Scientist: The target is a phage related protein from Bartonella.

Target sequence: MKADMDKIIREEARLIILKGLACERSETLSSAMIERLLYSYGIRRDRDFVHNELSWMEDQGAVTLKQMGSVFLRR

Starting antibody Fv, numbered sequentially along each chain: VH: EVQLQQSGPELEKPGASVKISCMASGYTFTQSFMNWVKQSNGKSLEWIGNILPLMSTTRYNQKFKDKATLTVDKSSSTAYMQLKSLTSEDSAVYYCARDSPDSDVGGALDYWGQGTSVTVSS VL: DIVMTQSPATLSVTPGDRVSLSCRASQSVGTNLHWYQQKSHESPRLLIKYASESVIPSRFSGSGSGSDFTLSINSVEPEDVGVYYCQNNTGDTVTFGSGTKLEIK

Co-folded model of the target and the binder:
Amino acid sequence: MKADMDKIIREEARLIILKGLACERSETLSSAMIERLLYSYGIRRDRDFVHNELSWMEDQGAVTLKQMGSVFLRR
Amino acid sequence: EVQLQQSGPELEKPGASVKISCMASGYTFTQSFMNWVKQSNGKSLEWIGNILPLMSTTRYNQKFKDKATLTVDKSSSTAYMQLKSLTSEDSAVYYCARDSPDSDVGGALDYWGQGTSVTVSS
Amino acid sequence: DIVMTQSPATLSVTPGDRVSLSCRASQSVGTNLHWYQQKSHESPRLLIKYASESVIPSRFSGSGSGSDFTLSINSVEPEDVGVYYCQNNTGDTVTFGSGTKLEIK
Repeated sequence: MKADMDKIIREEARLIILKGLACERSETLSSAMIERLLYSYGIRRDRDFVHNELSWMEDQGAVTLKQMGSVFLRR
Repeated sequence: EVQLQQSGPELEKPGASVKISCMASGYTFTQSFMNWVKQSNGKSLEWIGNILPLMSTTRYNQKFKDKATLTVDKSSSTAYMQLKSLTSEDSAVYYCARDSPDSDVGGALDYWGQGTSVTVSS
Repeated sequence: DIVMTQSPATLSVTPGDRVSLSCRASQSVGTNLHWYQQKSHESPRLLIKYASESVIPSRFSGSGSGSDFTLSINSVEPEDVGVYYCQNNTGDTVTFGSGTKLEIK
């Protein structure tokens, strides 16, 4: 149950991050903003969770991470 | 410079609705929570709720969830609060206030609007 | 919910006094405690964030952690008249104290 819930939360977080990036004109969000965005959806996770999800998404080619924690949507 | 400009005073009758605006400038509107605060009798401060404009996600104080509705218009960088079914208990000054863009969730309210007085007459 | 208790309710002082205003949380809030000043006919203004972090260098300083917090004014001036509020933000809810009114004798 806990492992299944963690997978669901990670998948929802990734979708929310992509939607947030698509809604932003610059297609750029800071990691701090991503934490706040996830929090507004009830995903109350710490900075380590956000960093791990962003790293995974970058490894999959969905986003690009920049210096200072900026995140760009990869097209 | 960050500025929050609120709409002017309202005088309403019991049972009416009112919609207060808060126009933001000087920062990225979509990326900071906008909070609404009620001040009664010039002293008591009560948090009503907030909205994150990026995707219009809202959170309400349970006390106000059936009274207030928070919305935004991203194109004009304006936040709105609608109060419905007005009673004399709703007479107060209402503020919009920006959540600090700190990395920590649960930040301070670093900039405030000038306040909007709502008076509900009998 | 967290209750924020401020004391005293009213503090009458002479210009030049050093004063301390108390804020107590009903449960530990770590350092998630902020201080505001509201002058007559104005909106609140943020003074201190996260218990001790000054927004602008000033005569105001904050201290405390957990459940007991203090706002200090090292030399009160007539322009400091107003109401001072503490505030906590859990991320889910925002709670204000009842305020301390600072006035000049």

Colleague: Whatever is said here about binding comes from computed predictions of the interface, so neither structures nor outcomes are measured.

Scientist: With H: for the heavy chain, L: for the light chain and target residues unprefixed, what happens with H:p.Phe33Ile, H:p.Leu54Gln and L:p.Asp92Leu?

Colleague: Predicted affinity falls sharply. In the starting design, H:Phe33 in CDR-H1 rests against Arg36 and Ser40, H:Leu54 in CDR-H2 nestles among Gly20, Cys23, Glu24, Leu29 and Leu37, and L:Asp92 in CDR-L3 forms a salt bridge with Arg44. The mutant has no reliable placement, so its contacts are unknown. Losing a ring, putting an amide in a largely nonpolar patch and removing a charge could each contribute.

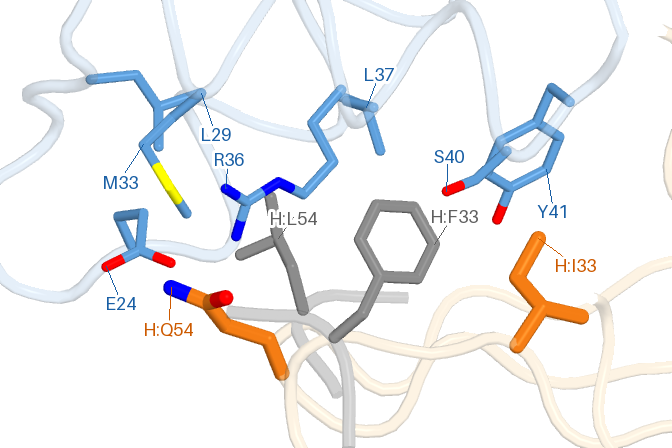
H:p.Leu54Gln and H:p.Phe33Ile near Glu24, Leu29, Arg36, Leu37 and Ser40, with old side chains gray, new ones orange and target residues blue. Dashes in these pictures mark polar contacts in a single prediction; the text follows the consensus of the predictions, so the two can differ.

Scientist: What about H:p.Thr30Ile, H:p.Leu52Trp and H:p.Asp99Met?

Colleague: They are predicted to weaken binding greatly, leaving the pose uncertain. Isoleucine cannot make the hydrogen bond from H:Thr30 to Glu24, and tryptophan may be too bulky where H:Leu52 meets Met33, Leu37 and Ser40. H:Asp99 in CDR-H3 has no consistent target contact to lose.

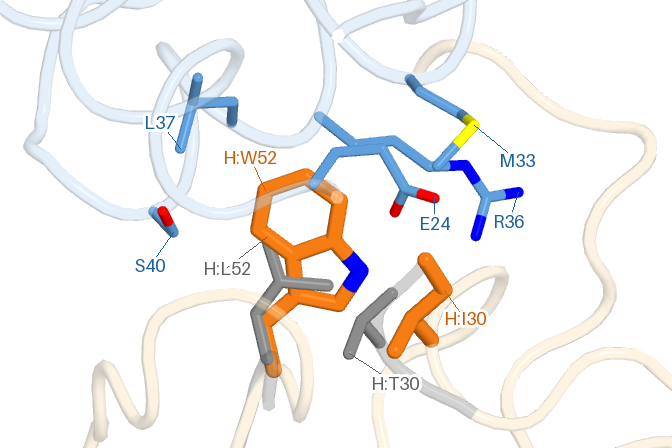
H:p.Leu52Trp and H:p.Thr30Ile beside Glu24, Met33, Leu37 and Ser40.

Scientist: And H:p.Phe33Arg, H:p.Thr57Arg and H:p.Ser103Lys?

Colleague: This is a far poorer predicted binder, with no dependable pose. H:Thr57 hydrogen-bonds to Ser40 and lies against Tyr41, while H:Ser103 has a backbone hydrogen bond with Arg47. All the replacements are long and positive, so repulsion is plausible, especially with Arg36 next to H:Phe33.

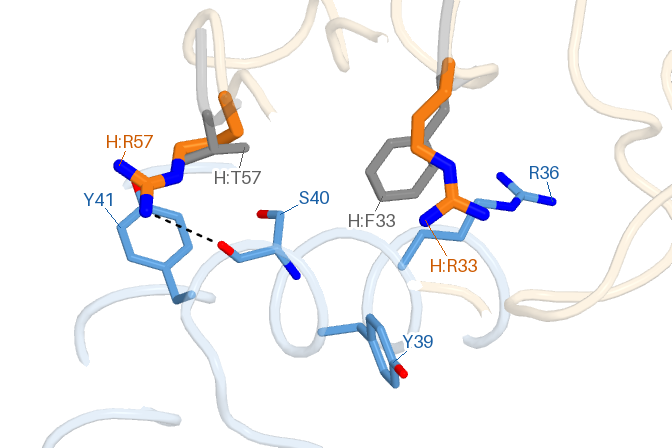
H:p.Thr57Arg and H:p.Phe33Arg with Arg36, Tyr39, Ser40 and Tyr41.

Scientist: How do H:p.Thr30His, H:p.Phe33Trp and L:p.Asp92Pro fare?

Colleague: Predicted binding is much weaker, and the complex is too uncertain to inspect. Tryptophan keeps an aromatic ring at H:33 but needs more room beside Arg36 and Ser40. Histidine changes the partner offered to Glu24, and proline cannot form the salt bridge with Arg44.

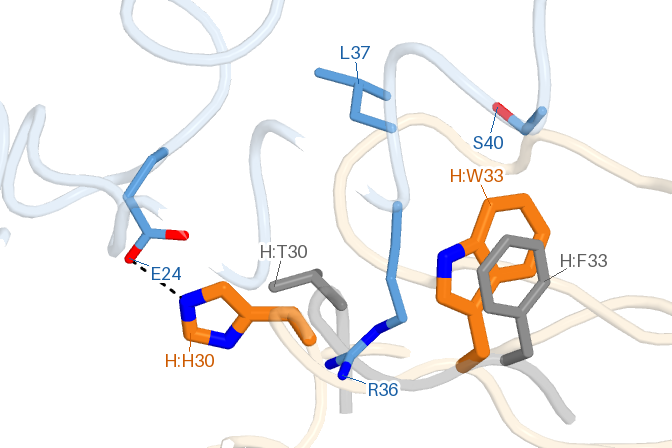
H:p.Phe33Trp and H:p.Thr30His near Glu24, Arg36, Leu37 and Ser40.

Scientist: What do H:p.Leu52Phe and H:p.Met55Phe do?

Colleague: Predicted affinity falls steeply, and no convincing pose emerges. H:Met55 reaches Lys19 and Tyr41 and shares Leu37 with H:Leu52. Both positions stay hydrophobic, which suggests that shape matters, since rigid rings may not fit where flexible chains do.

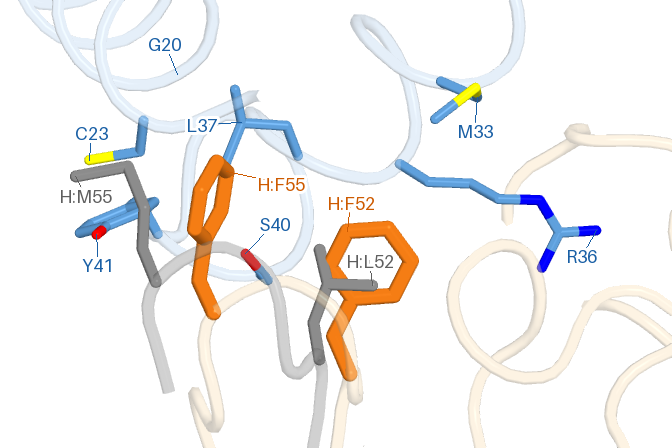
H:p.Met55Phe and H:p.Leu52Phe beside Met33, Leu37, Ser40 and Tyr41.

Scientist: What comes of H:p.Gln31His with H:p.Val105Ile?

Colleague: The mutant is expected to be a stronger binder and becomes the working design. H:His31 keeps the glutamine's hydrogen bond to Glu24 and contact with Met33, gives up Leu29, and adds a backbone hydrogen bond with Arg36. In CDR-H3, H:Ile105 lies against Arg36 and Tyr39, where valine met Glu35 and Tyr39. H:Thr30 loses its bond to Glu24. Closer engagement of Arg36 may outweigh the losses, though neither mutation can be credited alone.

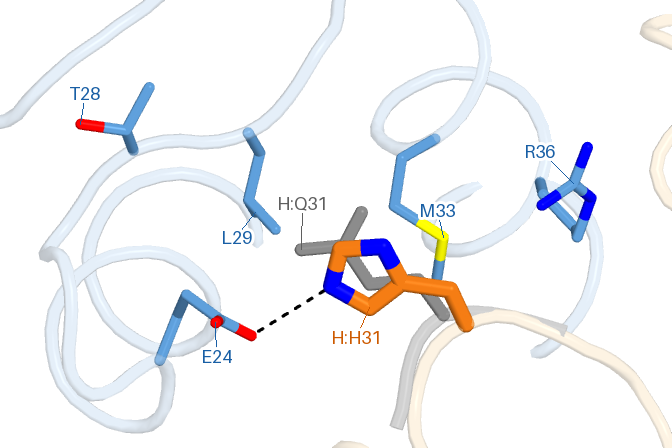
H:p.Gln31His with Glu24, Leu29, Met33 and Arg36.

Scientist: From there, what about H:p.Leu54Thr and H:p.Thr57His?

Colleague: Predicted binding is far weaker than for the working design, with no trustworthy pose. Threonine is shorter and more polar than H:Leu54, so it probably covers Cys23, Leu29 and Leu37 less well. A histidine ring may not reproduce the short hydrogen bond from H:Thr57 to Ser40.

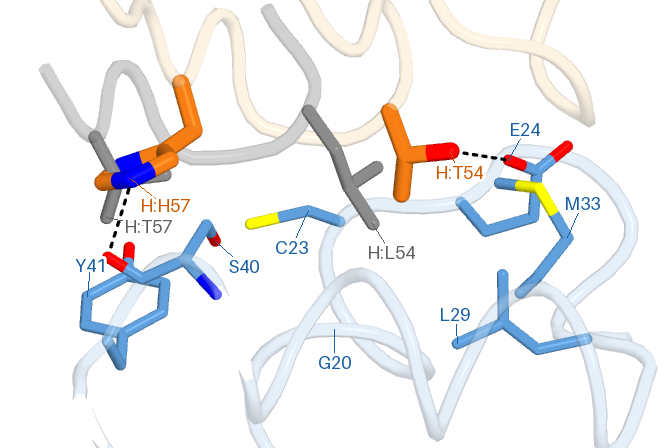
H:p.Leu54Thr and H:p.Thr57His near Cys23, Leu29, Ser40 and Tyr41.

Scientist: And H:p.Arg59Trp, H:p.Pro101Leu and L:p.Gly91Ile?

Colleague: Predicted affinity rises, so these are carried into the working design. H:Arg59 only grazes Tyr39, whereas tryptophan settles against Gly42, whose lack of a side chain can suit a flat ring. H:Leu101 loses the proline's backbone hydrogen bond with Arg36 and just brushes that residue. L:Ile91 keeps the glycine's faint contact with Tyr39 and skims Arg44, while neighbouring L:Thr90 gains a backbone hydrogen bond with Arg44. The benefit may come from these additions at the rim of the site.

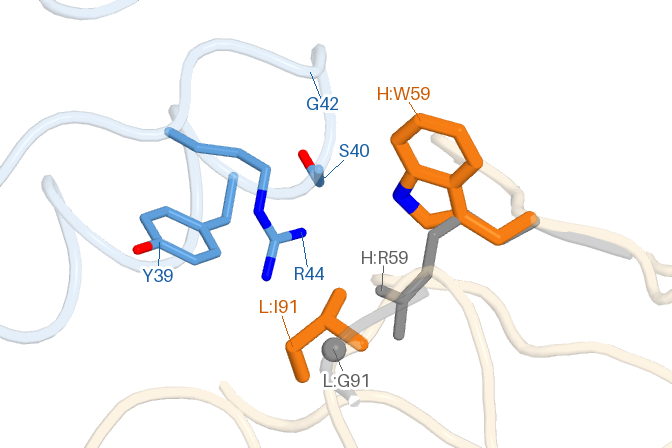
H:p.Arg59Trp and L:p.Gly91Ile with Tyr39, Ser40, Gly42 and Arg44.

Scientist: What is the effect of H:p.Leu52Pro, H:p.Leu101Pro and H:p.Ile105Val?

Colleague: They are predicted to weaken binding drastically, and the placement is unreliable. The CDR-H3 mutations restore residues that earlier designs accommodate, so suspicion falls on H:Pro52, although it is not isolated. Proline could distort CDR-H2 and lacks the leucine's reach across Met33, Arg36, Leu37 and Ser40.

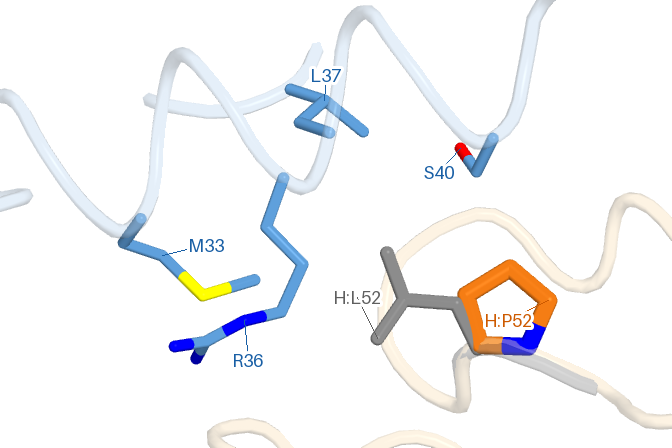
H:p.Leu52Pro laid onto the earlier design's pose, beside Met33, Arg36, Leu37 and Ser40.

Scientist: How about H:p.His31Arg with H:p.Ile105Ser?

Colleague: That makes a much poorer predicted binder, without a credible pose. Arginine could in principle pair with Glu24, but it is longer than histidine and brings positive charge near Arg36. Serine offers little of the nonpolar surface that H:Ile105 now presents to Glu35, Arg36 and Tyr39.

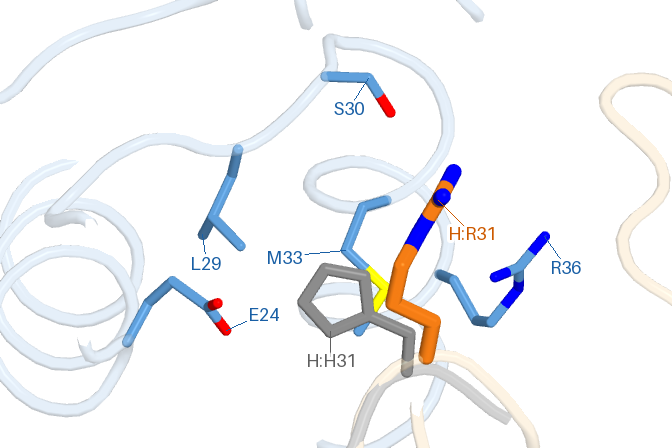
H:p.His31Arg laid onto the earlier design's pose, near Glu24, Leu29, Met33 and Arg36.

Scientist: And H:p.Leu52Ile with H:p.Ile105Gln?

Colleague: Predicted affinity falls a long way, and the pose is unresolved. Isoleucine matches leucine in size but branches closer to the backbone, which may spoil the fit against Met33 and Leu37. Equally, a polar amide at H:105 may sit badly against Tyr39.

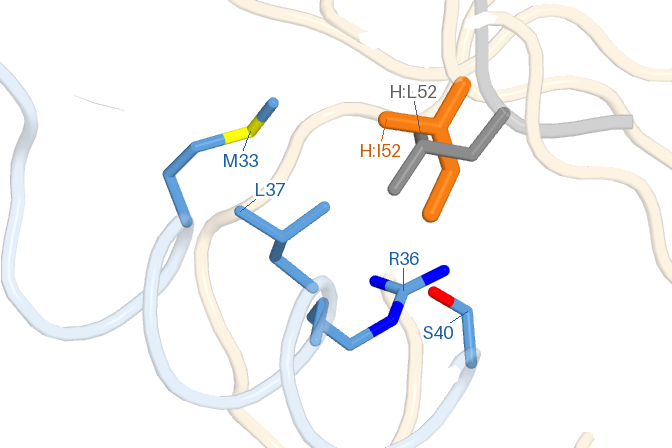
H:p.Leu52Ile with Met33, Arg36, Leu37 and Ser40.

Scientist: What happens with H:p.His31Ser and H:p.Ile105Ser?

Colleague: A far weaker binder is expected, with no dependable contacts to examine. Serine at H:31 may be too short to reach both Glu24 and Met33. H:Ser105 also appears in the H:Arg31 mutant, so lost contact with Tyr39 could be a shared cause.

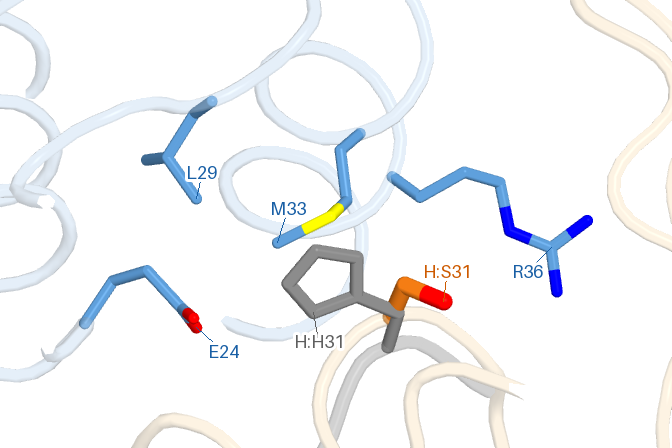
H:p.His31Ser beside Glu24, Leu29, Met33 and Arg36.

Scientist: What if H:p.His31Arg comes with H:p.Thr57Phe?

Colleague: Predicted binding is much weaker, and the pose is doubtful. H:Ile105 is intact here, which adds to the suspicion that arginine fits poorly between Glu24 and Arg36. However, phenylalanine removes the hydroxyl that bonds to Ser40 and may crowd Tyr41, which could be enough by itself.

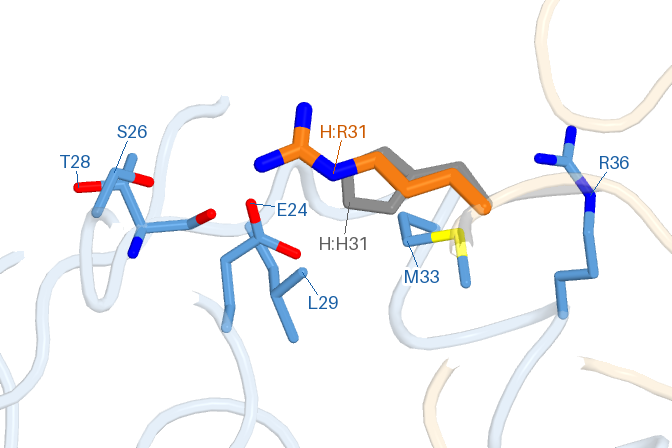
H:p.His31Arg laid onto the earlier design's pose, with Glu24, Leu29, Met33 and Arg36.

Scientist: How does H:p.Met55Tyr with H:p.Ile105Ser turn out?

Colleague: Predicted affinity falls heavily, leaving no reliable model of the interface. Methionine can bend between Lys19, Leu37 and Tyr41 in a way that tyrosine probably cannot. With H:Ser105 again shrinking the surface offered to Tyr39, the effects cannot be separated.

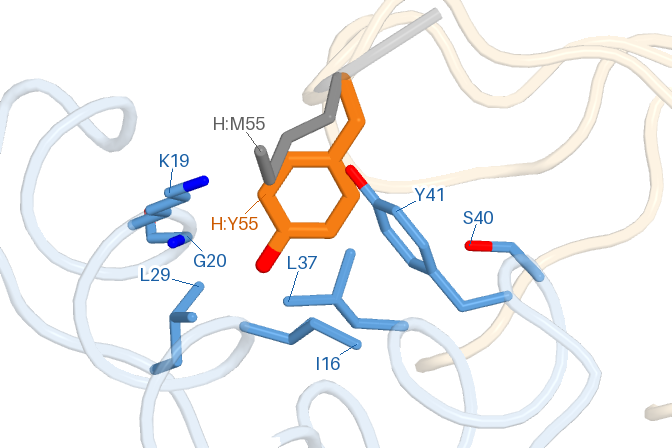
H:p.Met55Tyr laid onto the earlier design's pose, near Ile16, Lys19, Leu37 and Tyr41.

Scientist: What about H:p.Leu54Val and L:p.Asp92Ser?

Colleague: The pair is predicted to weaken binding severely, and the mutant cannot be placed with confidence. Valine is hydrophobic but shorter than leucine, perhaps leaving a gap among Gly20, Cys23, Leu29 and Leu37. Serine is polar but lacks the charge for a salt bridge with Arg44.

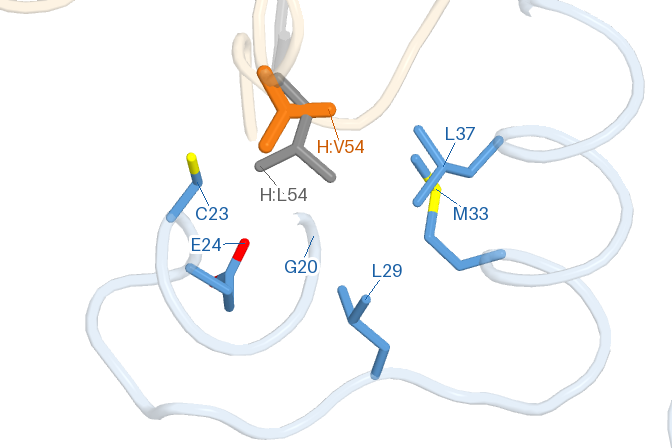
H:p.Leu54Val among Gly20, Cys23, Glu24, Leu29 and Leu37.

Scientist: And H:p.Asp99Glu with L:p.Thr90Asn?

Colleague: This is a better predicted binder, and it takes over as the working design. L:Asn90 keeps the backbone hydrogen bond with Arg44 and adds one through its side chain, an amide well suited to accepting from arginine. H:Glu99 just reaches Arg36, where aspartate has no lasting contact, so charge attraction may help. Elsewhere, H:Trp59 gains contact with Ser40, L:Ile91 settles against Tyr39, and H:Ser103 regains its backbone bond with Arg47. Either mutation could underlie those shifts.

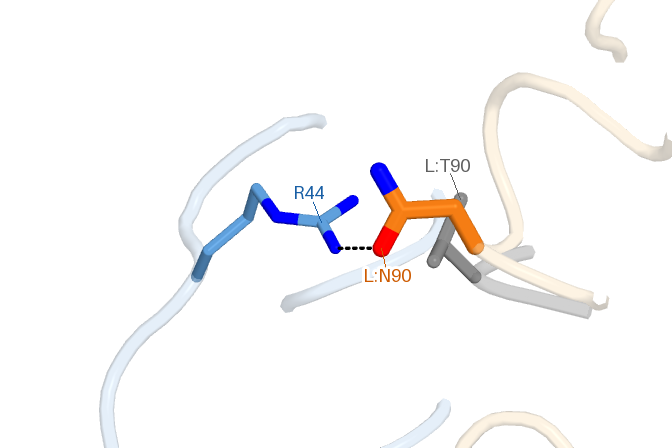
L:p.Thr90Asn beside Arg44.

Scientist: What do H:p.Met55Phe and H:p.Thr57Ile give?

Colleague: Predicted binding is far weaker, with no firm pose. H:Met55 now touches Cys23 as well as Lys19, Leu37 and Tyr41, a space that may not take a ring. Isoleucine keeps threonine's branching but lacks the hydroxyl for Ser40.

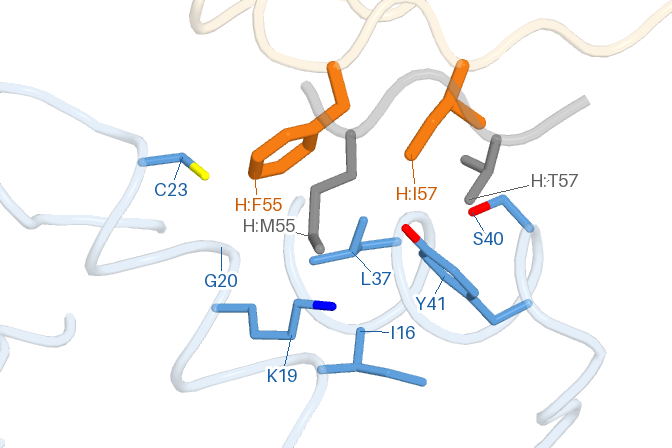
H:p.Met55Phe and H:p.Thr57Ile near Lys19, Cys23, Leu37, Ser40 and Tyr41.

Scientist: Which design comes out best overall?

Colleague: The one carrying H:p.Gln31His, H:p.Arg59Trp, H:p.Asp99Glu, H:p.Pro101Leu, H:p.Val105Ile, L:p.Thr90Asn and L:p.Gly91Ile. It is expected to be a much stronger binder than the start, and its interface is confidently modelled.

Final sequence: VH: EVQLQQSGPELEKPGASVKISCMASGYTFTHSFMNWVKQSNGKSLEWIGNILPLMSTTWYNQKFKDKATLTVDKSSSTAYMQLKSLTSEDSAVYYCARESLDSDIGGALDYWGQGTSVTVSS VL: DIVMTQSPATLSVTPGDRVSLSCRASQSVGTNLHWYQQKSHESPRLLIKYASESVIPSRFSGSGSGSDFTLSINSVEPEDVGVYYCQNNNIDTVTFGSGTKLEIK

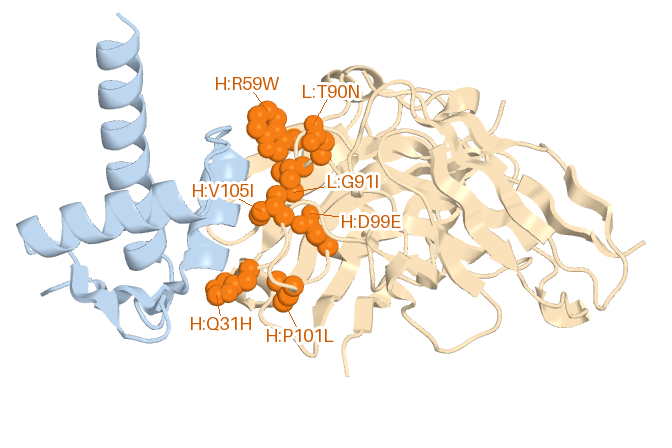
The whole final complex, with the target pale blue, the binder pale orange and side chains that differ from the start as orange spheres.

Scientist: So what does this target want from a binder?

Colleague: The predictions favor a close, mostly nonpolar fit against its helices. H:Leu52, H:Leu54 and H:Met55 surround Leu37, H:Phe33 lies against Arg36 and Ser40, and the small hydroxyl-bearing H:Thr57 bonds to Ser40. Around that core, they favor a hydrogen-bonding histidine at H:31 for Glu24, a broad ring at H:59 over Gly42, and branched hydrophobic residues at H:105 and L:91 against Tyr39. Arg44 is served by an amide at L:90 and an acid at L:92, while H:Asp102 and H:Ser103 make backbone hydrogen bonds with Arg36 and Arg47.

The predictions disfavor resizing or reshaping the core side chains, adding positive charge near the target's arginines, making H:105 polar and removing the charge at L:92. Every mutant combines mutations, so these preferences for individual positions remain inferences. The predicted gains come from keeping the core and refining the contacts around it.